Scientist: What is the starting design, and how does it sit on its target?

The target is a SEC-C domain-containing protein from Eubacteriales, possibly just one domain of it: MSLYEEWKEVSDIDPTEDEKGYKELWNEYLTKETAFYEDILGKKQDVVEGTINELAEKYDVTPVMMAGFMDGISQSLKSGLDNLEELEADTQVRLEIDFEKLYYNMVGVPAQWLYELPQWDDILTAQRKRELMKASRERNTVVKKEKVGRNDPCPCGSGKKYKKCCGRNA

The starting design is a 79-residue minibinder: GLSFKEQYKMVQEGIEKVENESDEKIDRLAKLFKDKISIKNLKEFLLIALRYYVAKGGKDPRAQFIIDVIIKVLKRLKQ

In silico complex, binder last:
């Protein structure tokens, strides 16, 4: 079982069945994840590298939890992160962070506890943050504002007419 | 219908505006959400909101109240 698969298994807690376990896991994860991003943003560190073990030790988490962080940042890298499911404790990673993608994706989740971090203020201007927020919040509606005919196939790929799928005025 | 982001905003505002966690208020809130949002999407949005309030933890005096509201709504979805 890979680190990523193990992360998916241990983090799959139903809070209605185990509220205490859910809160314990996610309180630890979110606290450590916040510290991870506070460090990266505070240093304006656009390259993070090391083995999974080295990064886990640096940020005081397990290798399994670090695989969770790799998943969380994977779409916010300049080149992406290949082979997420193949990560092992001794795997070397090099994360080239695209800070605009990172902010955009944090808004898209939404991860309000991350995109509101004060360390962003020295990376992005207030105007640029507003632009990225608007773009992220509207990214699924841009197709609807383009001239898609009501009877055209829906751009989501459902095979339904636009008016019966993603079309507005429901 | 509502876009994915409009649905999340509706859920977030609904759980933050509830006056108390009585069964009546929770049932009404759950019904309001289910009328506009699929069960799958609603569960996802509630879990995202739950993580937000867990992250805000002990410095938000309403955090535990909102966590309790979210969990009570989630329980209604398991019928």
């Amino acid at each position: 079982m890979s680190l990523y698969e193990e992360w998916k298994e241990v983090s799959d807690i139903d809070p209605t069945e185990d509220e205490k376990g859910y809160k314990e896991l996610w309180n630890e994860y979110l606290t450590k994840e916040t510290a991870f991003y506070e460090d990266i943003l505070g240093k304006k560190q656009d390259v993070v590298e090391g083995t999974i073990n080295e990064l886990a030790e640096k940020y005081d988490v397990t290798p399994v939890m670090m695989a969770g962080f790799m998943d969380g940042i994977s779409q916010s890298l300049k080149s992406g992160l290949d082979n997420l499911e193949e990560l092992e404790a001794d795997t070397q990673v090099r994360l080239e962070i695209d800070f605009e993608k990172l902010y955009y994706n944090m808004v898209g989740v939404p991860a309000q506890w991350l995109y509101e971090l004060p360390q962003w203020d020295d990376i992005l201007t207030a105007q640029r943050k507003r632009e990225l927020m608007k773009a992220s919040r509207e990214r699924n509606t841009v197709v609807k504002k383009e001239k898609v005919g009501r009877n055209d196939p829906c751009p989501c790929g459902s095979g339904k007419k636009y008016k019966k799928c993603c079309g507005r005025n429901a | 219908g509502l876009s994915f982001k409009e649905q999340y905003k509706m859920v977030q505002e609904g759980i933050e505006k509830v006056e108390n966690e009585s069964d009546e208020k929770i049932d009404r809130l759950a019904k309001l959400f289910k009328d506009k949002i699929s069960i799958k999407n609603l569960k996802e949005f509630l879990l995202i909101a739950l993580r937000y309030y867990v992250a805000k933890g002990g410095k938000d005096p309403r955090a535990q109240f909102i966590i309790d509201v979210i969990i009570k709504v989630l329980k209604r979805l398991k019928q």

Colleague: Its third helix lies across the target's Pro15, Tyr22, Trp26, Leu30 and Trp113. Its first helix reaches target Pro110 and Arg137, while its fourth helix and tail follow the acidic stretch from target Asp14 to Glu19. All structures and outcomes here are computed predictions, not measurements. Each variant carries substitutions in the binder and is compared with the parent, the best design so far.

Scientist: Take lysine 5 to phenylalanine with leucine 50 to alanine. Lys5 rests against target Arg137, and Leu50 against target Pro15 and Tyr22.

Colleague: Predicted binding is much weaker. Phe5 finds no lasting partner, and Ala50 only grazes Tyr22. Alanine is probably too short to cover those rings, though either substitution could be responsible.

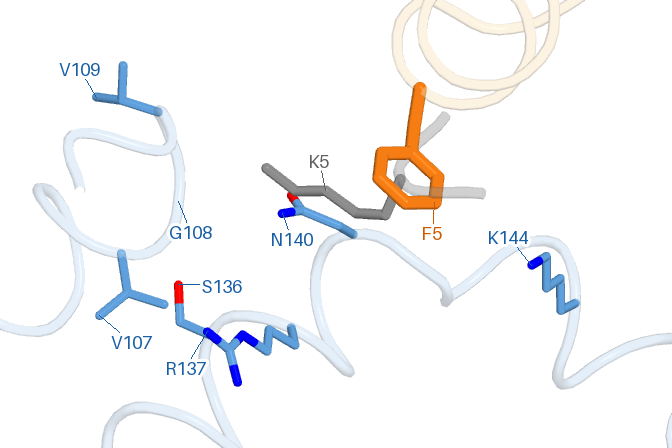
Lysine 5 to phenylalanine near target Arg137, with the old side chain gray, the new one orange and target residues blue. Dashes in these pictures mark polar contacts in a single prediction; the discussion ignores those that don't recur across predictions.

Scientist: What about glutamate 6 to arginine, aspartate 68 to leucine and lysine 78 to leucine? Glu6 has no steady partner, Asp68 sits near the like-charged target Glu19, and Lys78 forms salt bridges with target Asp14 and Glu17 and a hydrogen bond with Thr16.

Colleague: This variant is predicted to bind far more weakly, and it has no reliable placement on the target. Leucine cannot make Lys78's polar bonds, which may be part of the cause.

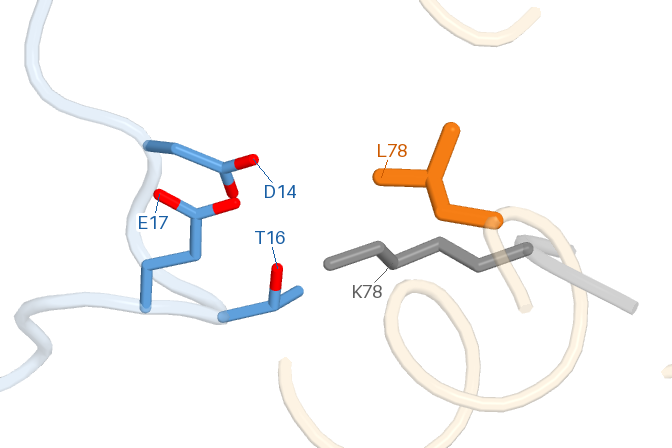
Lysine 78 to leucine, with target Asp14, Thr16 and Glu17.

Scientist: Consider tyrosine 8 to leucine, glutamine 12 to asparagine, tyrosine 52 to valine and aspartate 68 to asparagine. On the target, Tyr8 covers Pro110, Gln12 brushes Gln112, Tyr52 meets Gln112 and Trp113, and Asp68 neighbors Glu19.

Colleague: The set is predicted to destabilize the complex. The binder shifts, and positions 8, 12 and 52 lose contact, although Asn68 hydrogen-bonds to target Lys23. The smaller side chains plausibly cannot span the gap.

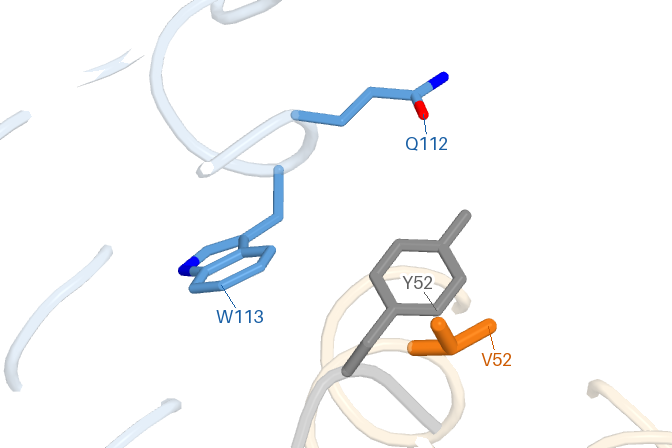
Tyrosine 52 to valine, with target Gln112 and Trp113.

Scientist: And serine 3 to threonine, lysine 5 to glutamate, lysine 36 to arginine and leucine 50 to tyrosine? Ser3 skims target Thr141, Lys36 is free, Lys5 meets target Arg137, and Leu50 meets Pro15 and Tyr22.

Colleague: Predicted binding is weaker. Tyr50 lies against target Lys23 and Asn27 instead, the binder moves, and the other three have no stable contacts. Tyrosine may be too bulky for leucine's place.

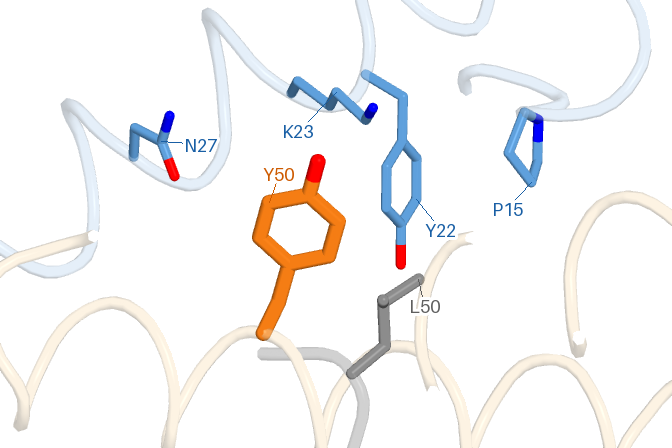
Leucine 50 to tyrosine, with target Pro15, Tyr22, Lys23 and Asn27.

Scientist: How about tyrosine 8 to aspartate, alanine 55 to proline and lysine 56 to leucine? Tyr8 covers target Pro110, Ala55 nestles against target Leu30 and Trp113, and Lys56 has no partner.

Colleague: That variant is predicted to bind more weakly. Asp8 hardly reaches Pro110, and Pro55 keeps only Leu30. Proline lacks a backbone amide hydrogen, so it may also disturb the helix.

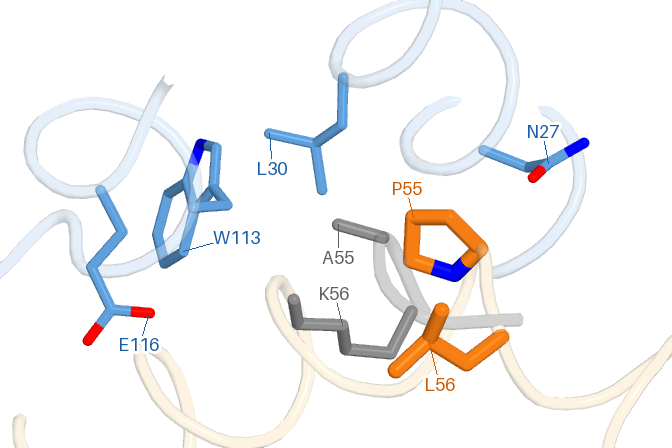
Alanine 55 to proline and lysine 56 to leucine, near target Leu30 and Trp113.

Scientist: Take glycine 1 to glutamine, serine 3 to aspartate, arginine 51 to tyrosine and aspartate 68 to lysine. Gly1 is free, Ser3 skims target Thr141, Arg51 lies on target Trp26, and Asp68 is near Glu19.

Colleague: They are predicted to destabilize the complex greatly. Tyr51 touches target Tyr22 and Trp26, but the binder shifts and its first helix loses contacts with Pro110 and Arg137. Lys68 only grazes Glu19. A rigid ring at 51 may displace the binder.

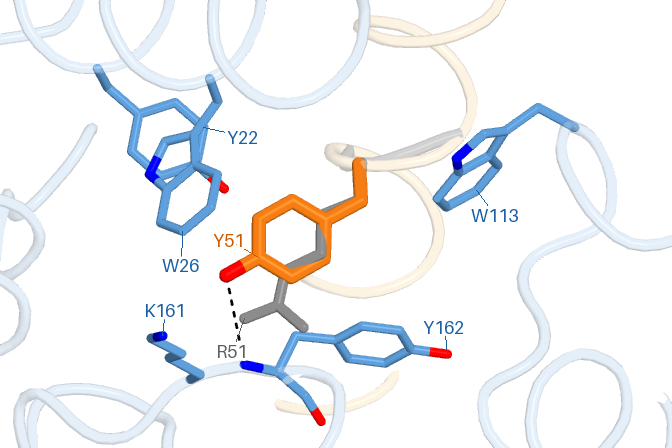
Arginine 51 to tyrosine near target Tyr22 and Trp26, with the old binder laid onto the new pose.

Scientist: What of leucine 50 to isoleucine, lysine 56 to leucine and lysine 78 to glutamate? Leu50 spans target Pro15 and Tyr22, Lys56 is free, and Lys78 pairs with target Asp14 and Glu17.

Colleague: Predicted binding weakens, and the binder shifts. Ile50 loses Pro15. Glu78 keeps the hydrogen bond to target Thr16 but faces Asp14, probably exchanging attraction for repulsion.

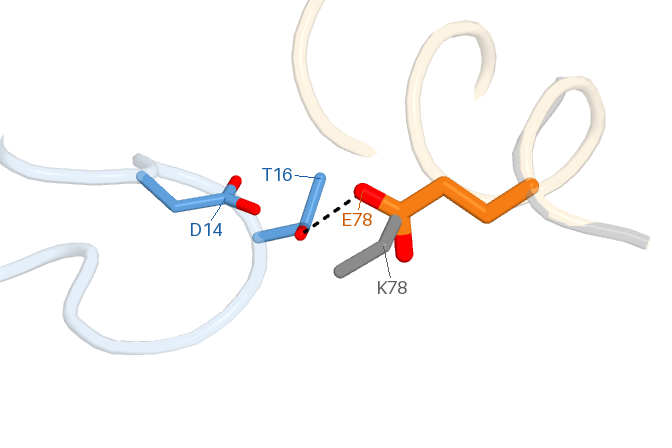
Lysine 78 to glutamate near target Asp14 and Thr16, with the old binder laid onto the new pose.

Scientist: And arginine 51 to lysine with valine 54 to isoleucine? Both touch target Trp26, and Val54 also touches Asn27.

Colleague: This variant is predicted to bind more tightly and becomes the parent. Both keep their partners. Lys51 adds target Leu30, Trp113 and a hydrogen bond to Tyr22, while Ile54 adds Tyr22 and Leu30. Lysine's flexible chain and isoleucine's extra carbon seem to fill this hydrophobic patch better, though their shares cannot be separated.

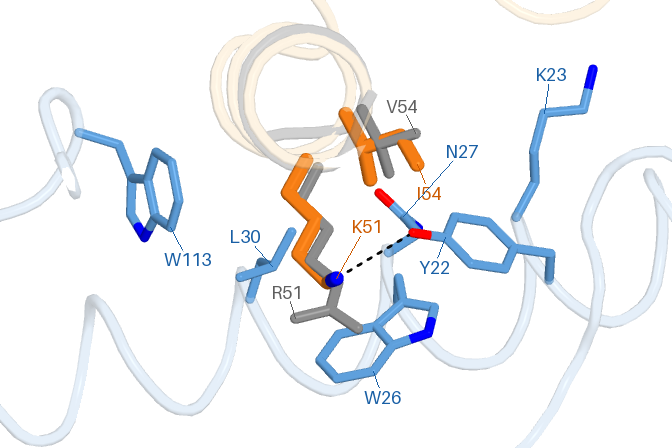
Valine 54 to isoleucine and arginine 51 to lysine, with target Tyr22, Trp26, Leu30 and Trp113.

Scientist: Consider tyrosine 8 to arginine, glutamine 12 to lysine, phenylalanine 45 to glutamine and glycine 57 to lysine. Tyr8 covers target Pro110, Gln12 brushes target Gln112, and the others have no partners.

Colleague: Predicted binding is stronger, so all four carry forward. Arg8 keeps Pro110 and hydrogen-bonds to Gln112, despite lying near target Arg137. Binder Phe4 joins it on Pro110, Lys57 grazes target Asn27, and Lys51 loses its hydrogen bond. The added contacts around Pro110 may explain the gain.

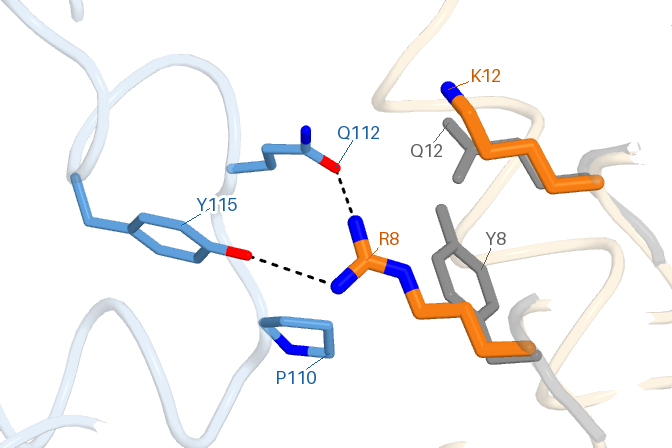
Tyrosine 8 to arginine and glutamine 12 to lysine, with target Pro110, Gln112 and Tyr115.

Scientist: How about leucine 50 to isoleucine with lysine 57 to threonine? Leu50 spans target Pro15 and Tyr22, and Lys57 grazes Asn27.

Colleague: Binding is predicted to be much weaker. Ile50 again loses Pro15, Thr57 has no partner, and binder Phe4 and Arg8 leave target Pro110 as the pose changes. Branching next to the backbone seems to fit position 50 poorly.

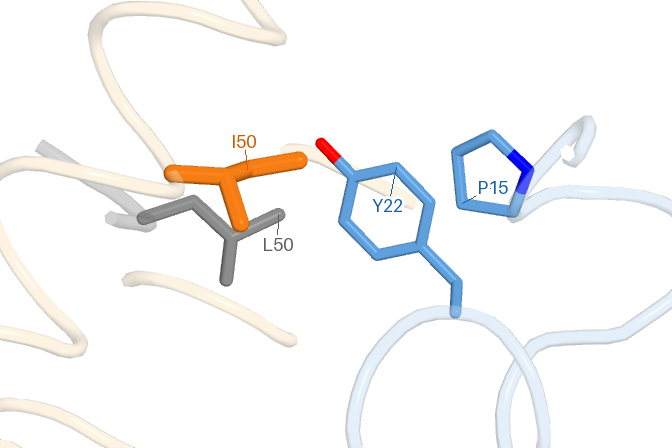
Leucine 50 to isoleucine, with target Pro15 and Tyr22.

Scientist: Take glutamate 44 to glutamine, isoleucine 48 to phenylalanine and lysine 75 to methionine. In the parent, Glu44 pairs with target Lys144, Ile48 rests on target Pro110, and Lys75 touches Thr16 and pairs with Glu19.

Colleague: The set is predicted to destabilize the complex strongly. Both salt bridges go. Phe48 touches target Val109 and Pro110, but the binder shifts and its Phe4 loses Pro110, perhaps crowded out by the new ring.

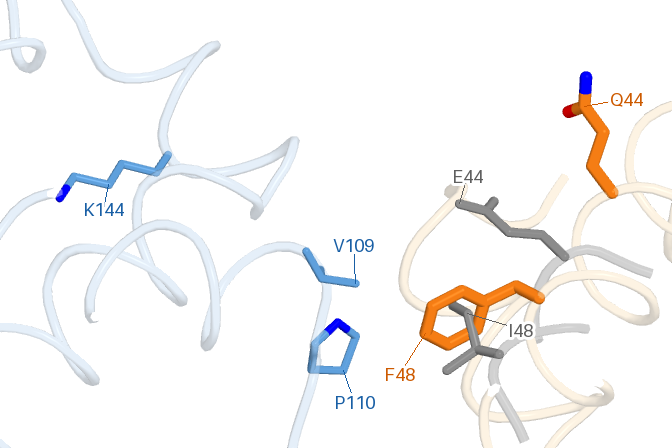
Isoleucine 48 to phenylalanine and glutamate 44 to glutamine, with target Val109, Pro110 and Lys144.

Scientist: What about alanine 55 to valine, lysine 75 to leucine and lysine 78 to glutamine? Ala55 meets target Leu30 and Trp113, and both lysines pair with the target's acidic stretch.

Colleague: The variant is predicted to bind more weakly. Val55 keeps both partners and Gln78 hydrogen-bonds to target Asp14 and Thr16, but the binder moves. Neutral side chains probably cannot replace the lost salt bridges.

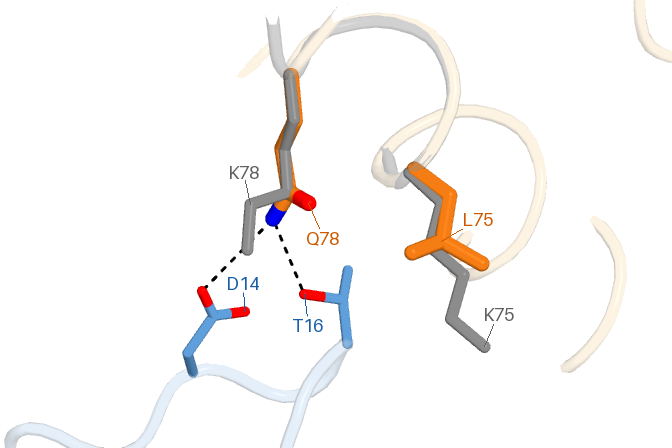
Lysine 78 to glutamine and lysine 75 to leucine near target Asp14 and Thr16, with the old binder laid onto the new pose.

Scientist: And arginine 8 to phenylalanine, leucine 47 to phenylalanine and lysine 75 to arginine? Arg8 holds target Pro110 and Gln112, Leu47 now only skims Pro15 and Tyr22, and Lys75 holds Thr16 and Glu19.

Colleague: Predicted binding is weaker. Phe47 sits more fully on both rings, but Phe8 makes no lasting contact, and Arg75 keeps only Glu19. Those losses may outweigh the added packing.

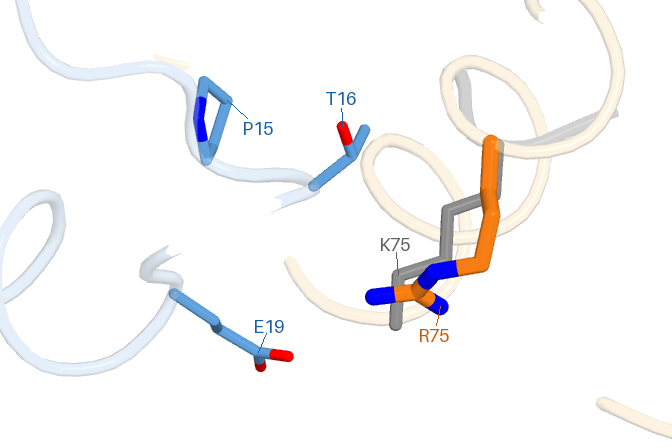
Lysine 75 to arginine, with target Pro15, Thr16 and Glu19.

Scientist: Consider arginine 8 to glutamate with glutamate 44 to lysine. Arg8 holds target Pro110 and Gln112 near Arg137, and Glu44 pairs with target Lys144.

Colleague: Predicted binding is about the same, and the parent stays. Glu8 only brushes its partners and Lys44 has none. Binder Lys12 now hydrogen-bonds to Gln112 and Lys5 rests on Arg137, which may compensate.

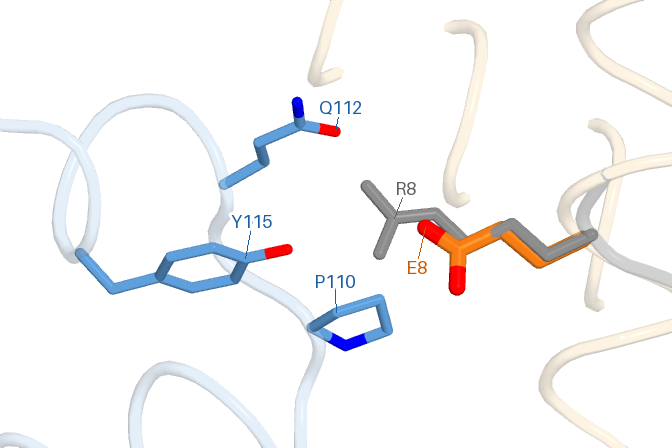
Arginine 8 to glutamate, with target Pro110, Gln112 and Tyr115.

Scientist: How about lysine 5 to glutamate, aspartate 35 to glutamate and glutamine 64 to glutamate? Lys5 is close to the like-charged target Arg137, Asp35 is free, and Gln64 skims target Lys23.

Colleague: These are predicted to stabilize the complex, giving a new parent. Glu5 forms a salt bridge with Arg137, the other two have no steady partners, and binder Lys78 lets go of target Asp14. Turning repulsion into attraction is the likely benefit. Glu5 made no such bridge alongside Tyr50, so it seems to depend on the pose.

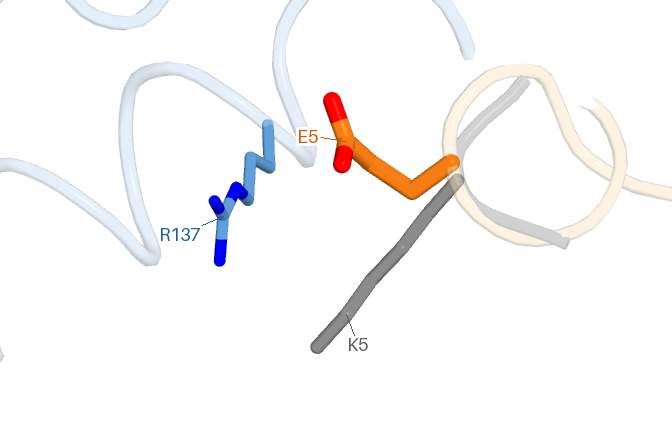
Lysine 5 to glutamate, with target Arg137.

Scientist: Take arginine 8 to leucine, lysine 12 to leucine, leucine 47 to tyrosine and isoleucine 54 to phenylalanine. On the target, Arg8 holds Pro110 and Gln112, Lys12 brushes Gln112, Leu47 touches Pro15, and Ile54 meets Tyr22, Trp26, Asn27 and Leu30.

Colleague: This variant is predicted to bind much more weakly. Tyr47 adds Tyr22 and Phe54 adds target Lys23, but both leucines miss Gln112. Binder Glu5 loses its salt bridge, Leu50 loses Pro15 and Ala55 loses Leu30. The larger rings may push their neighbors away.

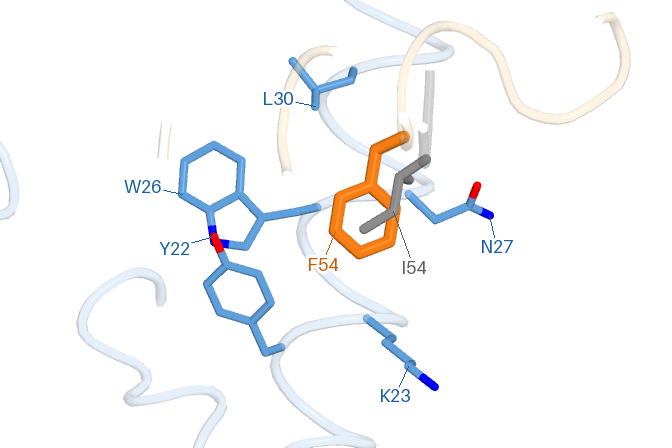
Isoleucine 54 to phenylalanine, with target Tyr22, Lys23, Trp26, Asn27 and Leu30.

Scientist: What of lysine 12 to glutamine with arginine 28 to glutamate? Lys12 brushes target Gln112, and Arg28 is free.

Colleague: Predicted binding hardly changes, so neither is kept. Gln12 brushes the same residue and Glu28 has no partner, suggesting that both positions are peripheral.

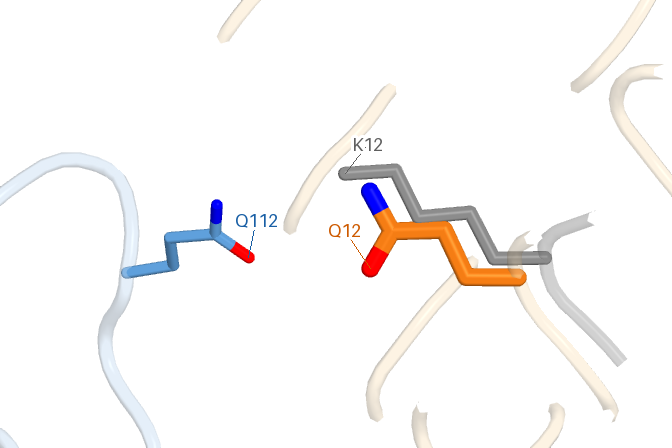
Lysine 12 to glutamine, with target Gln112.

Scientist: And isoleucine 67 to leucine with aspartate 68 to glutamate? Ile67 leans on target Lys23, and Asp68 pairs with it near Glu19.

Colleague: The complex is predicted to be about equally stable, and the parent stands. Both keep their contacts, as their similar chemistry would suggest. Nearby salt bridges rearrange without evident net benefit.

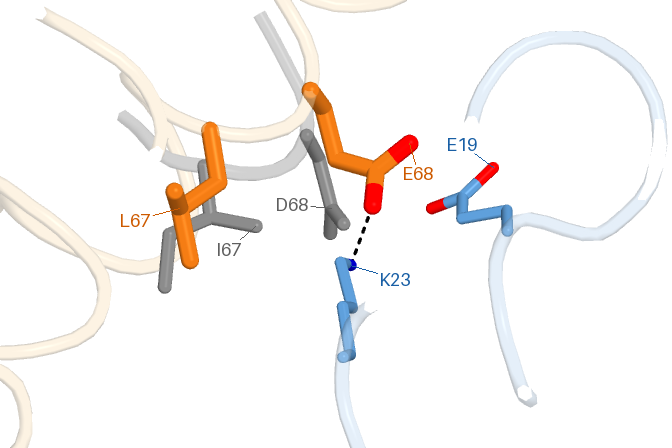
Aspartate 68 to glutamate and isoleucine 67 to leucine, with target Glu19 and Lys23.

Scientist: Which design is best overall?

Colleague: The one combining Glu5, Arg8, Lys12, Glu35, Gln45, Lys51, Ile54, Lys57 and Glu64. It is predicted to bind much more tightly than the start, with a confidently modelled interface.

Its sequence is: GLSFEEQRKMVKEGIEKVENESDEKIDRLAKLFKEKISIKNLKEQLLIALKYYIAKKGKDPRAEFIIDVIIKVLKRLKQ

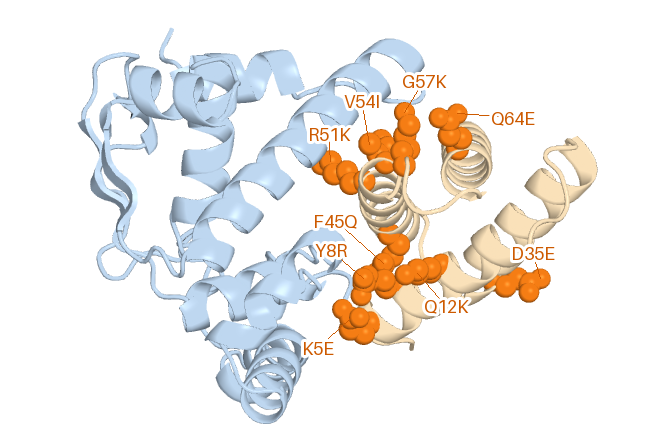
The whole final complex, with the target pale blue, the binder pale orange and side chains that differ from the start as orange spheres.

Scientist: So what does this target want from a binder?

Colleague: Every variant changes several residues, so single positions remain inferences. The predictions favor a closely fitted third helix: Leu50 on target Pro15 and Tyr22, flexible Lys51 and aliphatic Ile54 around target Trp26 and Leu30, and broad Tyr52 and small Ala55 against target Trp113. Binder Phe4, Ile48 and Arg8 cover target Pro110, although position 8 has some latitude.

Around that core, they favor complementary charges: an acid at binder position 5 for target Arg137, another at 68 for target Lys23, and lysines at 75 and 78 for target Glu19 and Glu17. They disfavor removing those lysines, reshaping Leu50, shrinking Tyr52, placing proline at 55, or putting aromatic rings at 47, 48, 51 or 54, where added contacts come with losses elsewhere.